Target, the rhodanese domain-containing protein from Pedobacter antarcticus: MDAPEISPADFLLIKDNPSYLVIDVREPGEMPEAKGFPFVKIPLSELQRSIPFLLQNQVILFCHAGVRSLIAAEILKEAYPNKSFFSLKGGILRLPSL

Starting nanobody, numbered sequentially along the chain: QVQLQESGGGLVQPGGSLRLSCAASGSTLSRNAMGWYRQAPGKQREPVAISLFNGRIYYAEPVKGRFTISRDNAQNKVYLQMNSLKPEDTAVYYCWLFEVRRFVESWGQGTQVTVSS

Modelled complex:
Amino acid sequence: MDAPEISPADFLLIKDNPSYLVIDVREPGEMPEAKGFPFVKIPLSELQRSIPFLLQNQVILFCHAGVRSLIAAEILKEAYPNKSFFSLKGGILRLPSL
Amino acid sequence: QVQLQESGGGLVQPGGSLRLSCAASGSTLSRNAMGWYRQAPGKQREPVAISLFNGRIYYAEPVKGRFTISRDNAQNKVYLQMNSLKPEDTAVYYCWLFEVRRFVESWGQGTQVTVSS
Repeated sequence: MDAPEISPADFLLIKDNPSYLVIDVREPGEMPEAKGFPFVKIPLSELQRSIPFLLQNQVILFCHAGVRSLIAAEILKEAYPNKSFFSLKGGILRLPSL
Repeated sequence: QVQLQESGGGLVQPGGSLRLSCAASGSTLSRNAMGWYRQAPGKQREPVAISLFNGRIYYAEPVKGRFTISRDNAQNKVYLQMNSLKPEDTAVYYCWLFEVRRFVESWGQGTQVTVSS
């Protein structure tokens, strides 16, 4: 069964929609810096140790290349089975400069 | 410390098949992800296929329908069946393991796959 993803194109259409929470799960200091959309930073190392409180019902997670955010999405789905979690396919590397 | 050893690479004609194997040595008892990345000349290393801790499987778009990842948890092995190979699949393929609890990545040394006439 495939893990839920959002394409870069679809992400760009919704990135500023306040109904979605965007989470950067990269560790501190990773490049490139994420810019051009609202997001919160919750490193995967922290997320796996303590599940954050989430208000939004739709959540998009991203990392560098799109693999760590898959792991984060599955961890969060276990804690919040009634919410939707999507990993940005290909990570921040696939986003155009913003 | 987990050690990863790949095998099964080689030279194959377009349309052919190869099966890559990766053996993990050491303890990987709880949540982990295992899979394959590849790096073509002049390109960045990219994910190919990932088997997550809950049984969900992830494929990069260019390989969907052609590649199949599977695991043998009893032997701590992961496999990549590569069918309908194309020249653009030519790369060094790396086994990858991520231990969620320890927050540690492990990489194999890589195995060359060359798809050419």

All structures and binding changes here are computational predictions, not measurements.

## Variant 1

Problem: In the starting binder, Y59's backbone hydrogen-bonds to target K89, and F98 in CDR3 rests against target L44 and I71. What does Y59→L/F98→L do?

Solution: Predicted binding is greatly reduced, and no reliable pose emerges. Leucine may be too small to replace the ring at 98, though either mutation could be responsible.

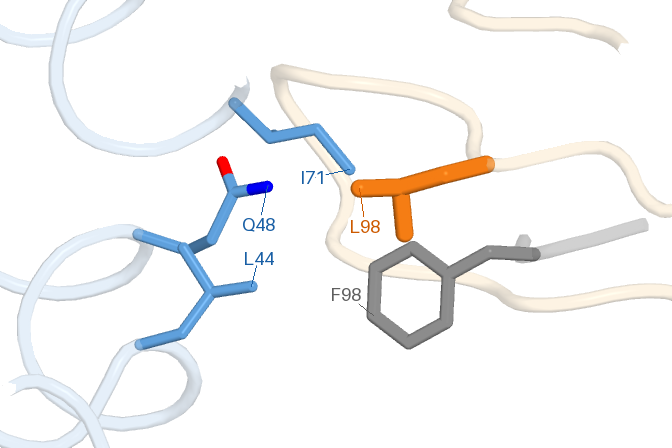
F98→L near target L44, Q48 and I71, with the old side chain gray, the new one orange and target residues blue. The close-ups each come from a single predicted structure, whose polar contacts are dashed; the text goes by what most predictions agree on, which may be fewer bonds.

## Variant 2

Problem: Binder N54 in CDR2 hydrogen-bonds to target E74, while F98 covers target L44 and I71. How does N54→R/F98→R fare?

Solution: Predicted binding is sharply reduced. The binder cannot be placed confidently, but burying a charge against hydrophobic side chains is a plausible cost.

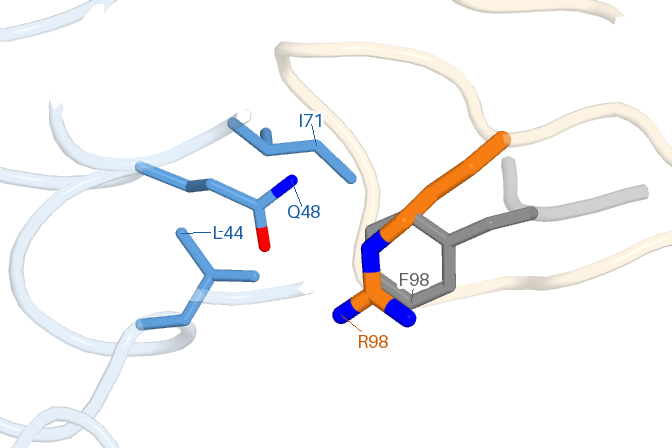
F98→R beside target L44, Q48 and I71.

## Variant 3

Problem: Binder L52 touches target L70, and F103 touches target E27, L44 and S45. Binder R56 lies along the target's N-terminus and forms a salt bridge with its E74. What follows from L52→I/R56→Y/F103→P?

Solution: A large reduction in predicted binding follows, with no dependable structure. Several contact sites change together, so the cause stays open.

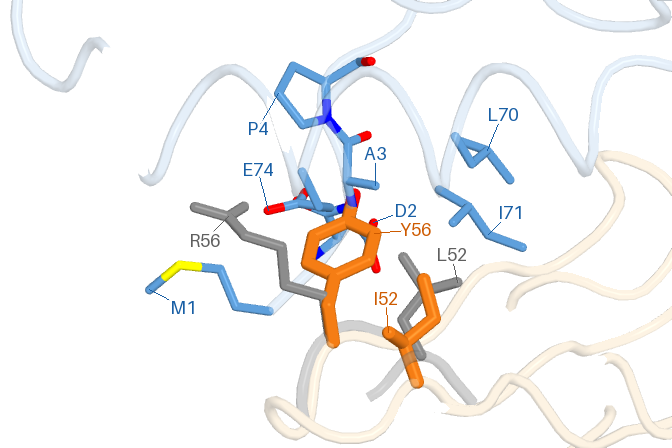
R56→Y and L52→I laid onto the earlier pose, near target A3, L70 and E74.

## Variant 4

Problem: Binder L52 sits against target L70, while R101 in CDR3 only grazes target Q48. What about L52→P/R101→K?

Solution: Predicted binding is reduced severely, leaving the pose uncertain. Proline is the likelier culprit, since it restricts the backbone and could distort CDR2.

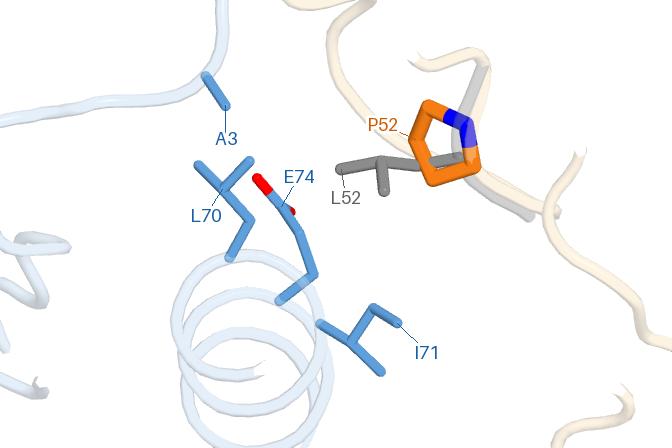
L52→P overlaid on the earlier pose, beside target L70, I71 and E74.

## Variant 5

Problem: Binder R31 in CDR1 pairs with target E78. Binder R56 pairs with target E74, hydrogen-bonds to D2's backbone and touches M1, A3 and P4. What does R31→K/R56→L change?

Solution: Predicted binding is essentially unchanged, so the start remains the running best. K31 keeps the salt bridge, while L56 keeps only the packing against target M1, A3 and P4. Arginine's polar contacts seem dispensable, perhaps offset by new backbone hydrogen bonds from binder F53 and N54 to target E74.

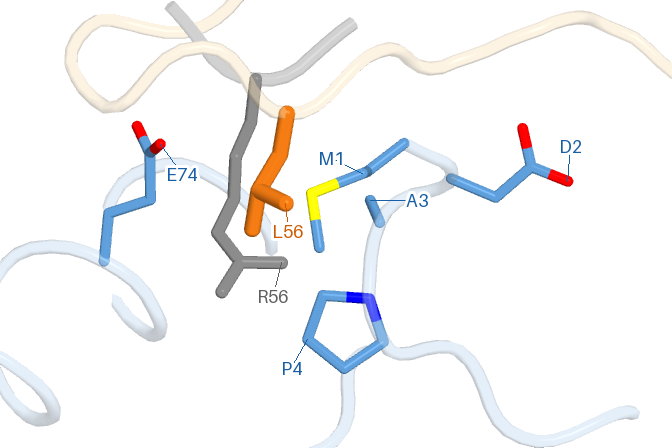
R56→L among target M1, D2, A3, P4 and E74.

## Variant 6

Problem: Binder N54 and R56 both engage E74 on a target helix. What happens with N54→T/R56→K?

Solution: Predicted binding is improved, making this the running best. K56 touches only target A3, but T54 hydrogen-bonds to target E74 through both side chain and backbone, joined by binder F53's backbone. This cradle around the carboxylate may outweigh the lost salt bridge.

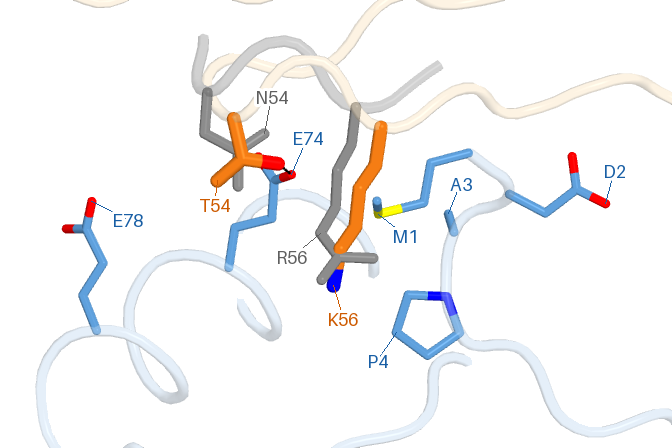
R56→K and N54→T near target A3, E74 and E78.

## Variant 7

Problem: Binder F53 leans on target E74 and I75, and W96 in CDR3 on target V67. Where does F53→R/W96→G lead?

Solution: Predicted binding is greatly reduced, without a trustworthy pose. Removing both aromatic side chains probably strips hydrophobic cover from the target helix.

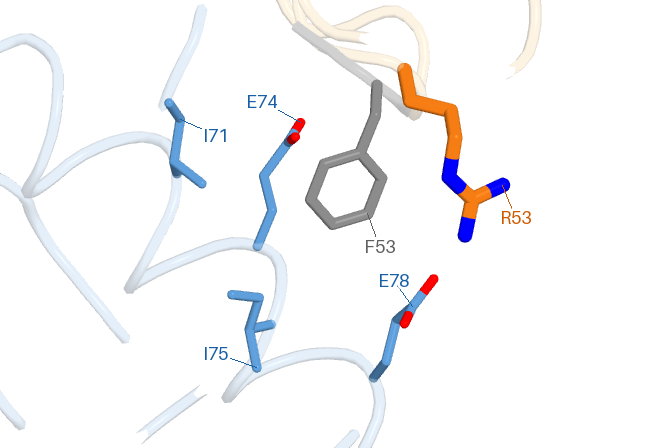
F53→R placed on the earlier pose, near target E74, I75 and E78.

## Variant 8

Problem: Binder L52 contacts target L70 and E74, and Y58 contacts target E5 and L70. How does L52→M/Y58→F compare?

Solution: Predicted binding is much reduced. No convincing pose is available to explain why such conservative mutations cost so much.

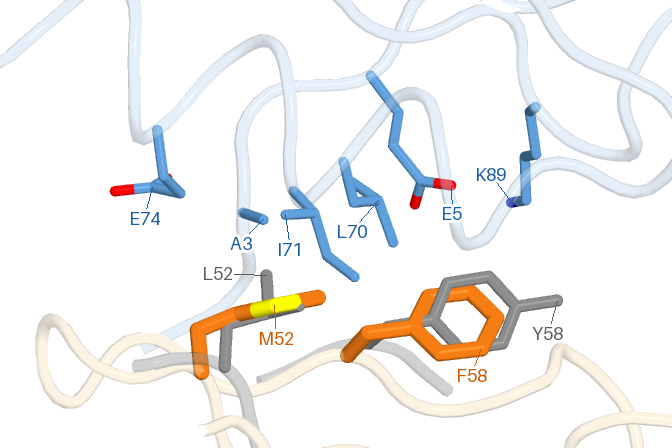
L52→M and Y58→F near target E5, L70 and E74.

## Variant 9

Problem: In CDR2, I50 meets target V67, and Y59's backbone bonds to target K89. What comes of I50→Y/Y59→R?

Solution: Predicted binding is reduced by a wide margin. Y50 still touches target V67, and R59 trades the backbone bond for a salt bridge to target D2. These contacts do not explain the loss, though tyrosine may be too bulky at 50.

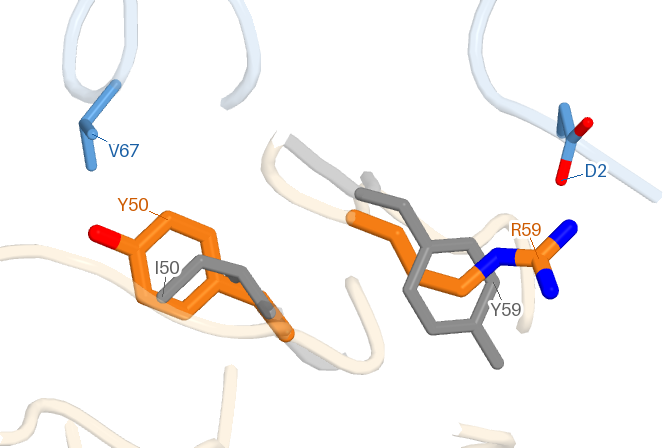
I50→Y and Y59→R with target D2 and V67.

## Variant 10

Problem: Binder I50 touches target V67, while I57 pairs backbone to backbone with target M1 and A3. What does I50→E/I57→L do?

Solution: Predicted binding is heavily reduced, and the pose is unresolved. A carboxylate beside the target's nonpolar valine is probably unfavorable.

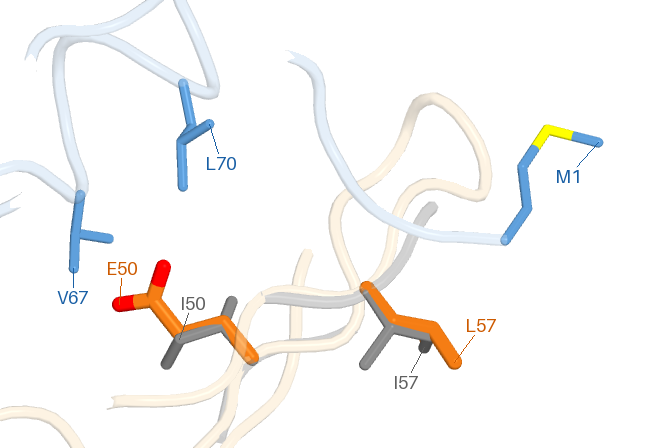
I57→L and I50→E set onto the earlier pose, near target M1, V67 and L70.

## Variant 11

Problem: Binder I57 holds target M1 and A3, and Y59 holds target K89, both through their backbones. What about I57→L/Y59→R?

Solution: Predicted binding is improved, and both mutations join the running best. The backbone bonds persist, and R59 adds a possibly helpful salt bridge to target D2. Each mutation previously accompanied a change to binder I50, which now looks responsible for those losses.

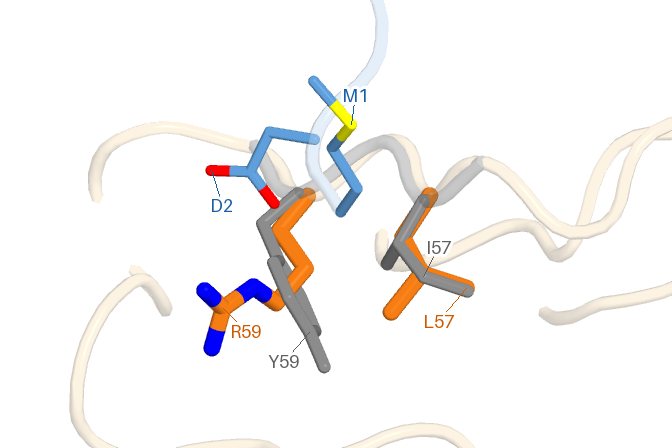
I57→L and Y59→R beside target M1 and D2.

## Variant 12

Problem: Binder K56 touches target A3, L57 pairs with the target's N-terminal backbone, and F103 covers target E27, L44 and S45. How does K56→Y/L57→Y/F103→D fare?

Solution: Predicted binding is reduced. Y56 spreads over target M1, A3 and P4, and Y57 keeps the backbone pairing, but D103 touches only target Q48. Losing the ring at 103 may outweigh the added packing.

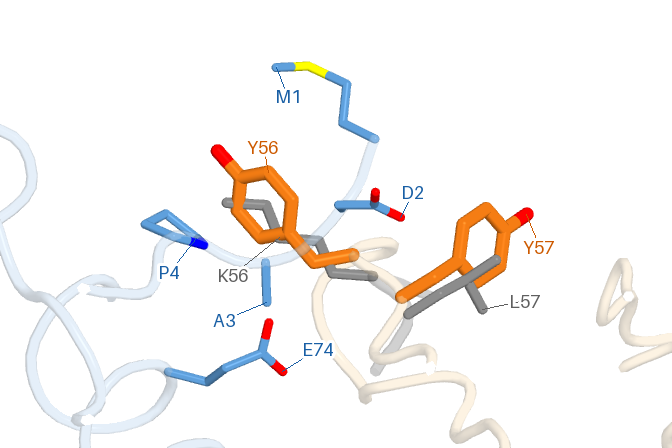
K56→Y and L57→Y near target M1, A3 and P4.

## Variant 13

Problem: Binder V100 only brushes target Q48, I71 and I75, while K56 meets target A3 and F103 the patch around target L44. What follows from K56→R/V100→L/F103→A?

Solution: The result is reduced predicted binding. L100 reaches target I75 and R56 still touches A3, but A103 retains only target S45, suggesting that uncovering L44 is costly.

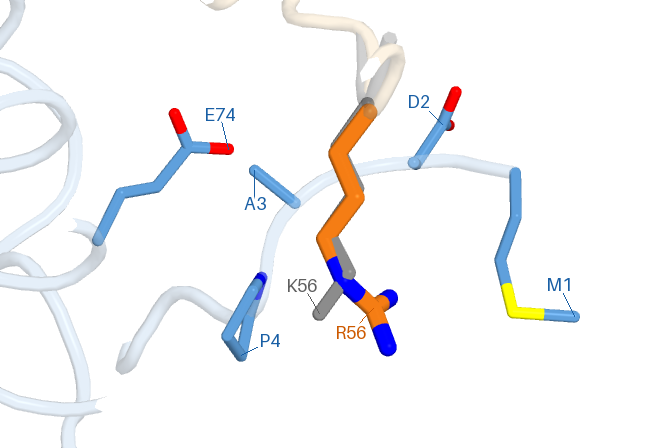
K56→R near target A3, P4 and E74.

## Variant 14

Problem: Binder Y58 lies against target E5 and L70, while F98 and F103 share target L44. What happens with Y58→R/F98→I/F103→Y?

Solution: Predicted binding is reduced, although R58 pairs with target E5 and Y103 hydrogen-bonds to target R68. I98 loses target L44, and binder R59 loses its bonds to target D2 and K89. The new polar contacts apparently cannot compensate.

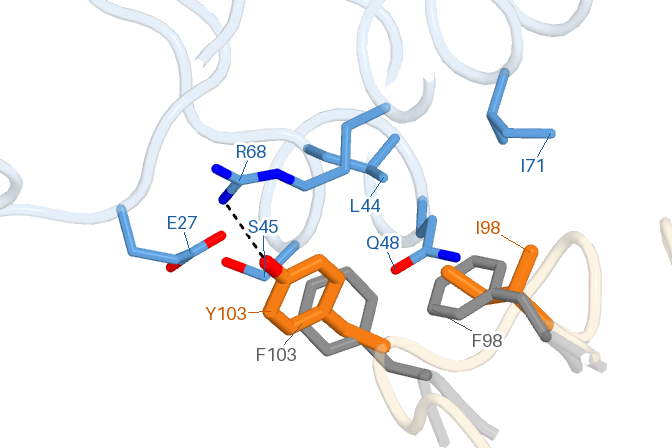
F103→Y and F98→I among target L44, Q48, R68 and I71.

## Variant 15

Problem: Binder K56 touches only target A3, whereas F103 spans target E27, L44 and S45. What is the effect of K56→W/F103→A?

Solution: Predicted binding is about unchanged, and the running best stands. W56 covers target A3, P4, A73, E74 and K77, while A103 hardly reaches the target. A gain at 56 plausibly cancels a loss at 103.

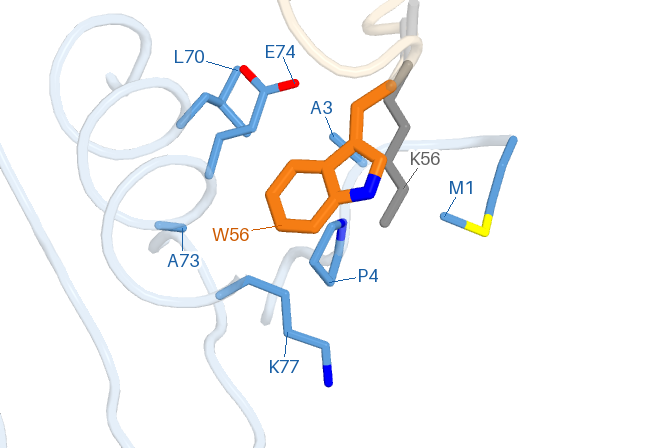
K56→W with target A3, P4, A73, E74 and K77.

## Variant 16

Problem: Binder F98 and F103 both press against target L44. How does F98→V/F103→A compare?

Solution: Predicted binding is reduced. V98 keeps target I71 and A103 keeps target S45, but neither reaches L44, a likely reason for the decline.

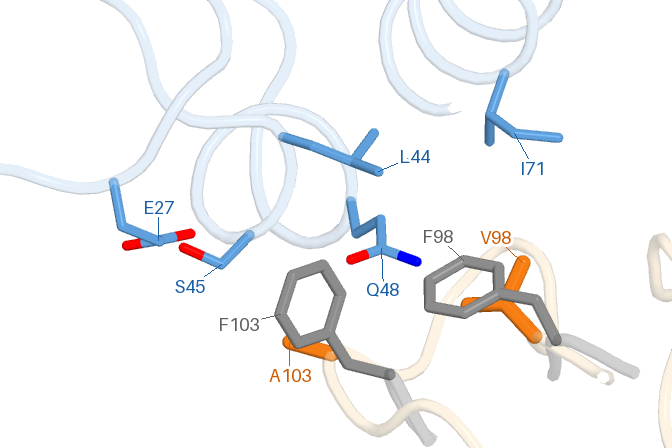
F103→A and F98→V near target L44, S45 and I71.

## Variant 17

Problem: Binder A33 in CDR1 touches target I71, K56 touches target A3, and Y58 touches target E5 and L70. What does A33→N/K56→W/Y58→W do?

Solution: Predicted binding is improved, giving a new running best. N33 hydrogen-bonds to target E74, W56 bridges the target's N-terminus and helix, and W58 hydrogen-bonds to target E5 while still covering L70. Together these seem to outweigh binder R59's lost bonds, though no single mutation can be credited.

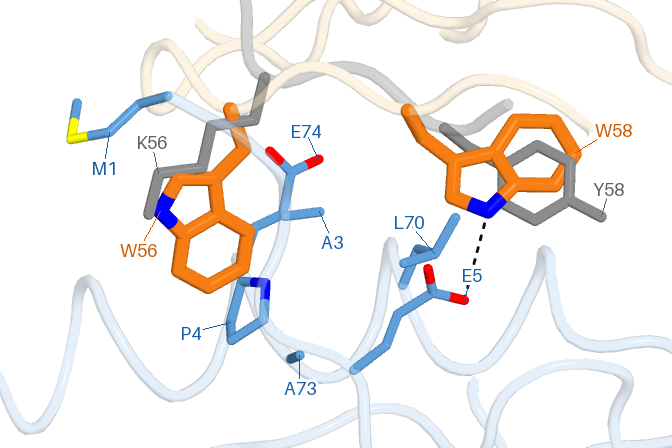
K56→W and Y58→W near target P4, E5, L70 and A73.

## Variant 18

Problem: Binder N33 hydrogen-bonds to target E74, and W96 now rests on target I71. What comes of N33→R/W96→L?

Solution: Predicted binding is greatly reduced. R33 forms a salt bridge with target E74 and touches I71, but L96 makes no lasting contact, and binder L52 and V100 lose packing too. The tryptophan may have braced its neighbors.

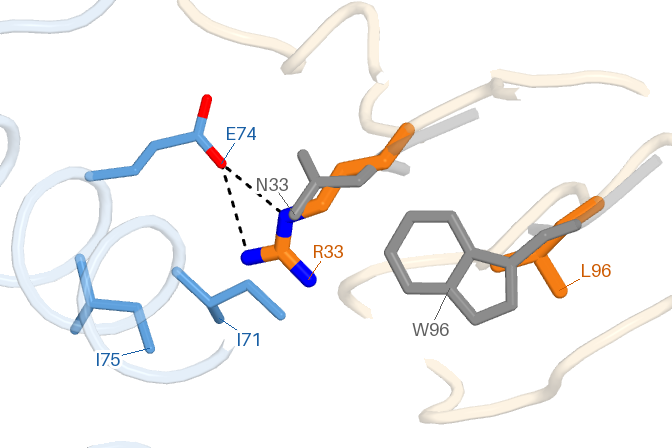
N33→R and W96→L beside target I71, E74 and I75.

## What the target wants

The overall best is variant 17, carrying A33→N/N54→T/R56→W/I57→L/Y58→W/Y59→R, with a confidently modelled interface and predicted binding greatly improved over the start.

Final sequence: QVQLQESGGGLVQPGGSLRLSCAASGSTLSRNNMGWYRQAPGKQREPVAISLFTGWLWRAEPVKGRFTISRDNAQNKVYLQMNSLKPEDTAVYYCWLFEVRRFVESWGQGTQVTVSS

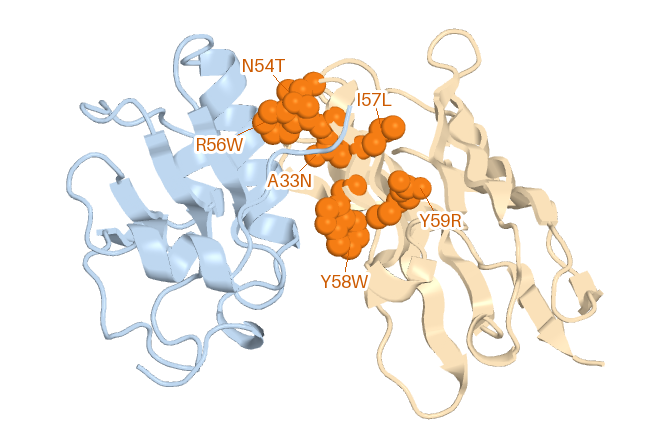
The final complex, with the target pale blue, the binder pale orange and side chains that differ from the start as orange spheres.

The predictions favor hydrophobic cover for the target's helices: binder I50 on target V67, L52 on L70, W96 and F98 on I71, and F103 on L44. They also favor neutral hydrogen-bond donors around target E74, supplied by binder N33, T54 and the CDR2 backbone. Near the target's N-terminus, the preferred combination has tryptophans at 56 and 58 flanking a backbone pairing at 57. Binder R31 and E61 add salt bridges to target E78 and K89.

Because mutations came in groups, the cautions are inferences: avoid charge or bulk at binder 50, replacing L52, and removing the rings at 53, 96, 98 or 103. In these predictions, an added salt bridge does not reliably repay lost packing.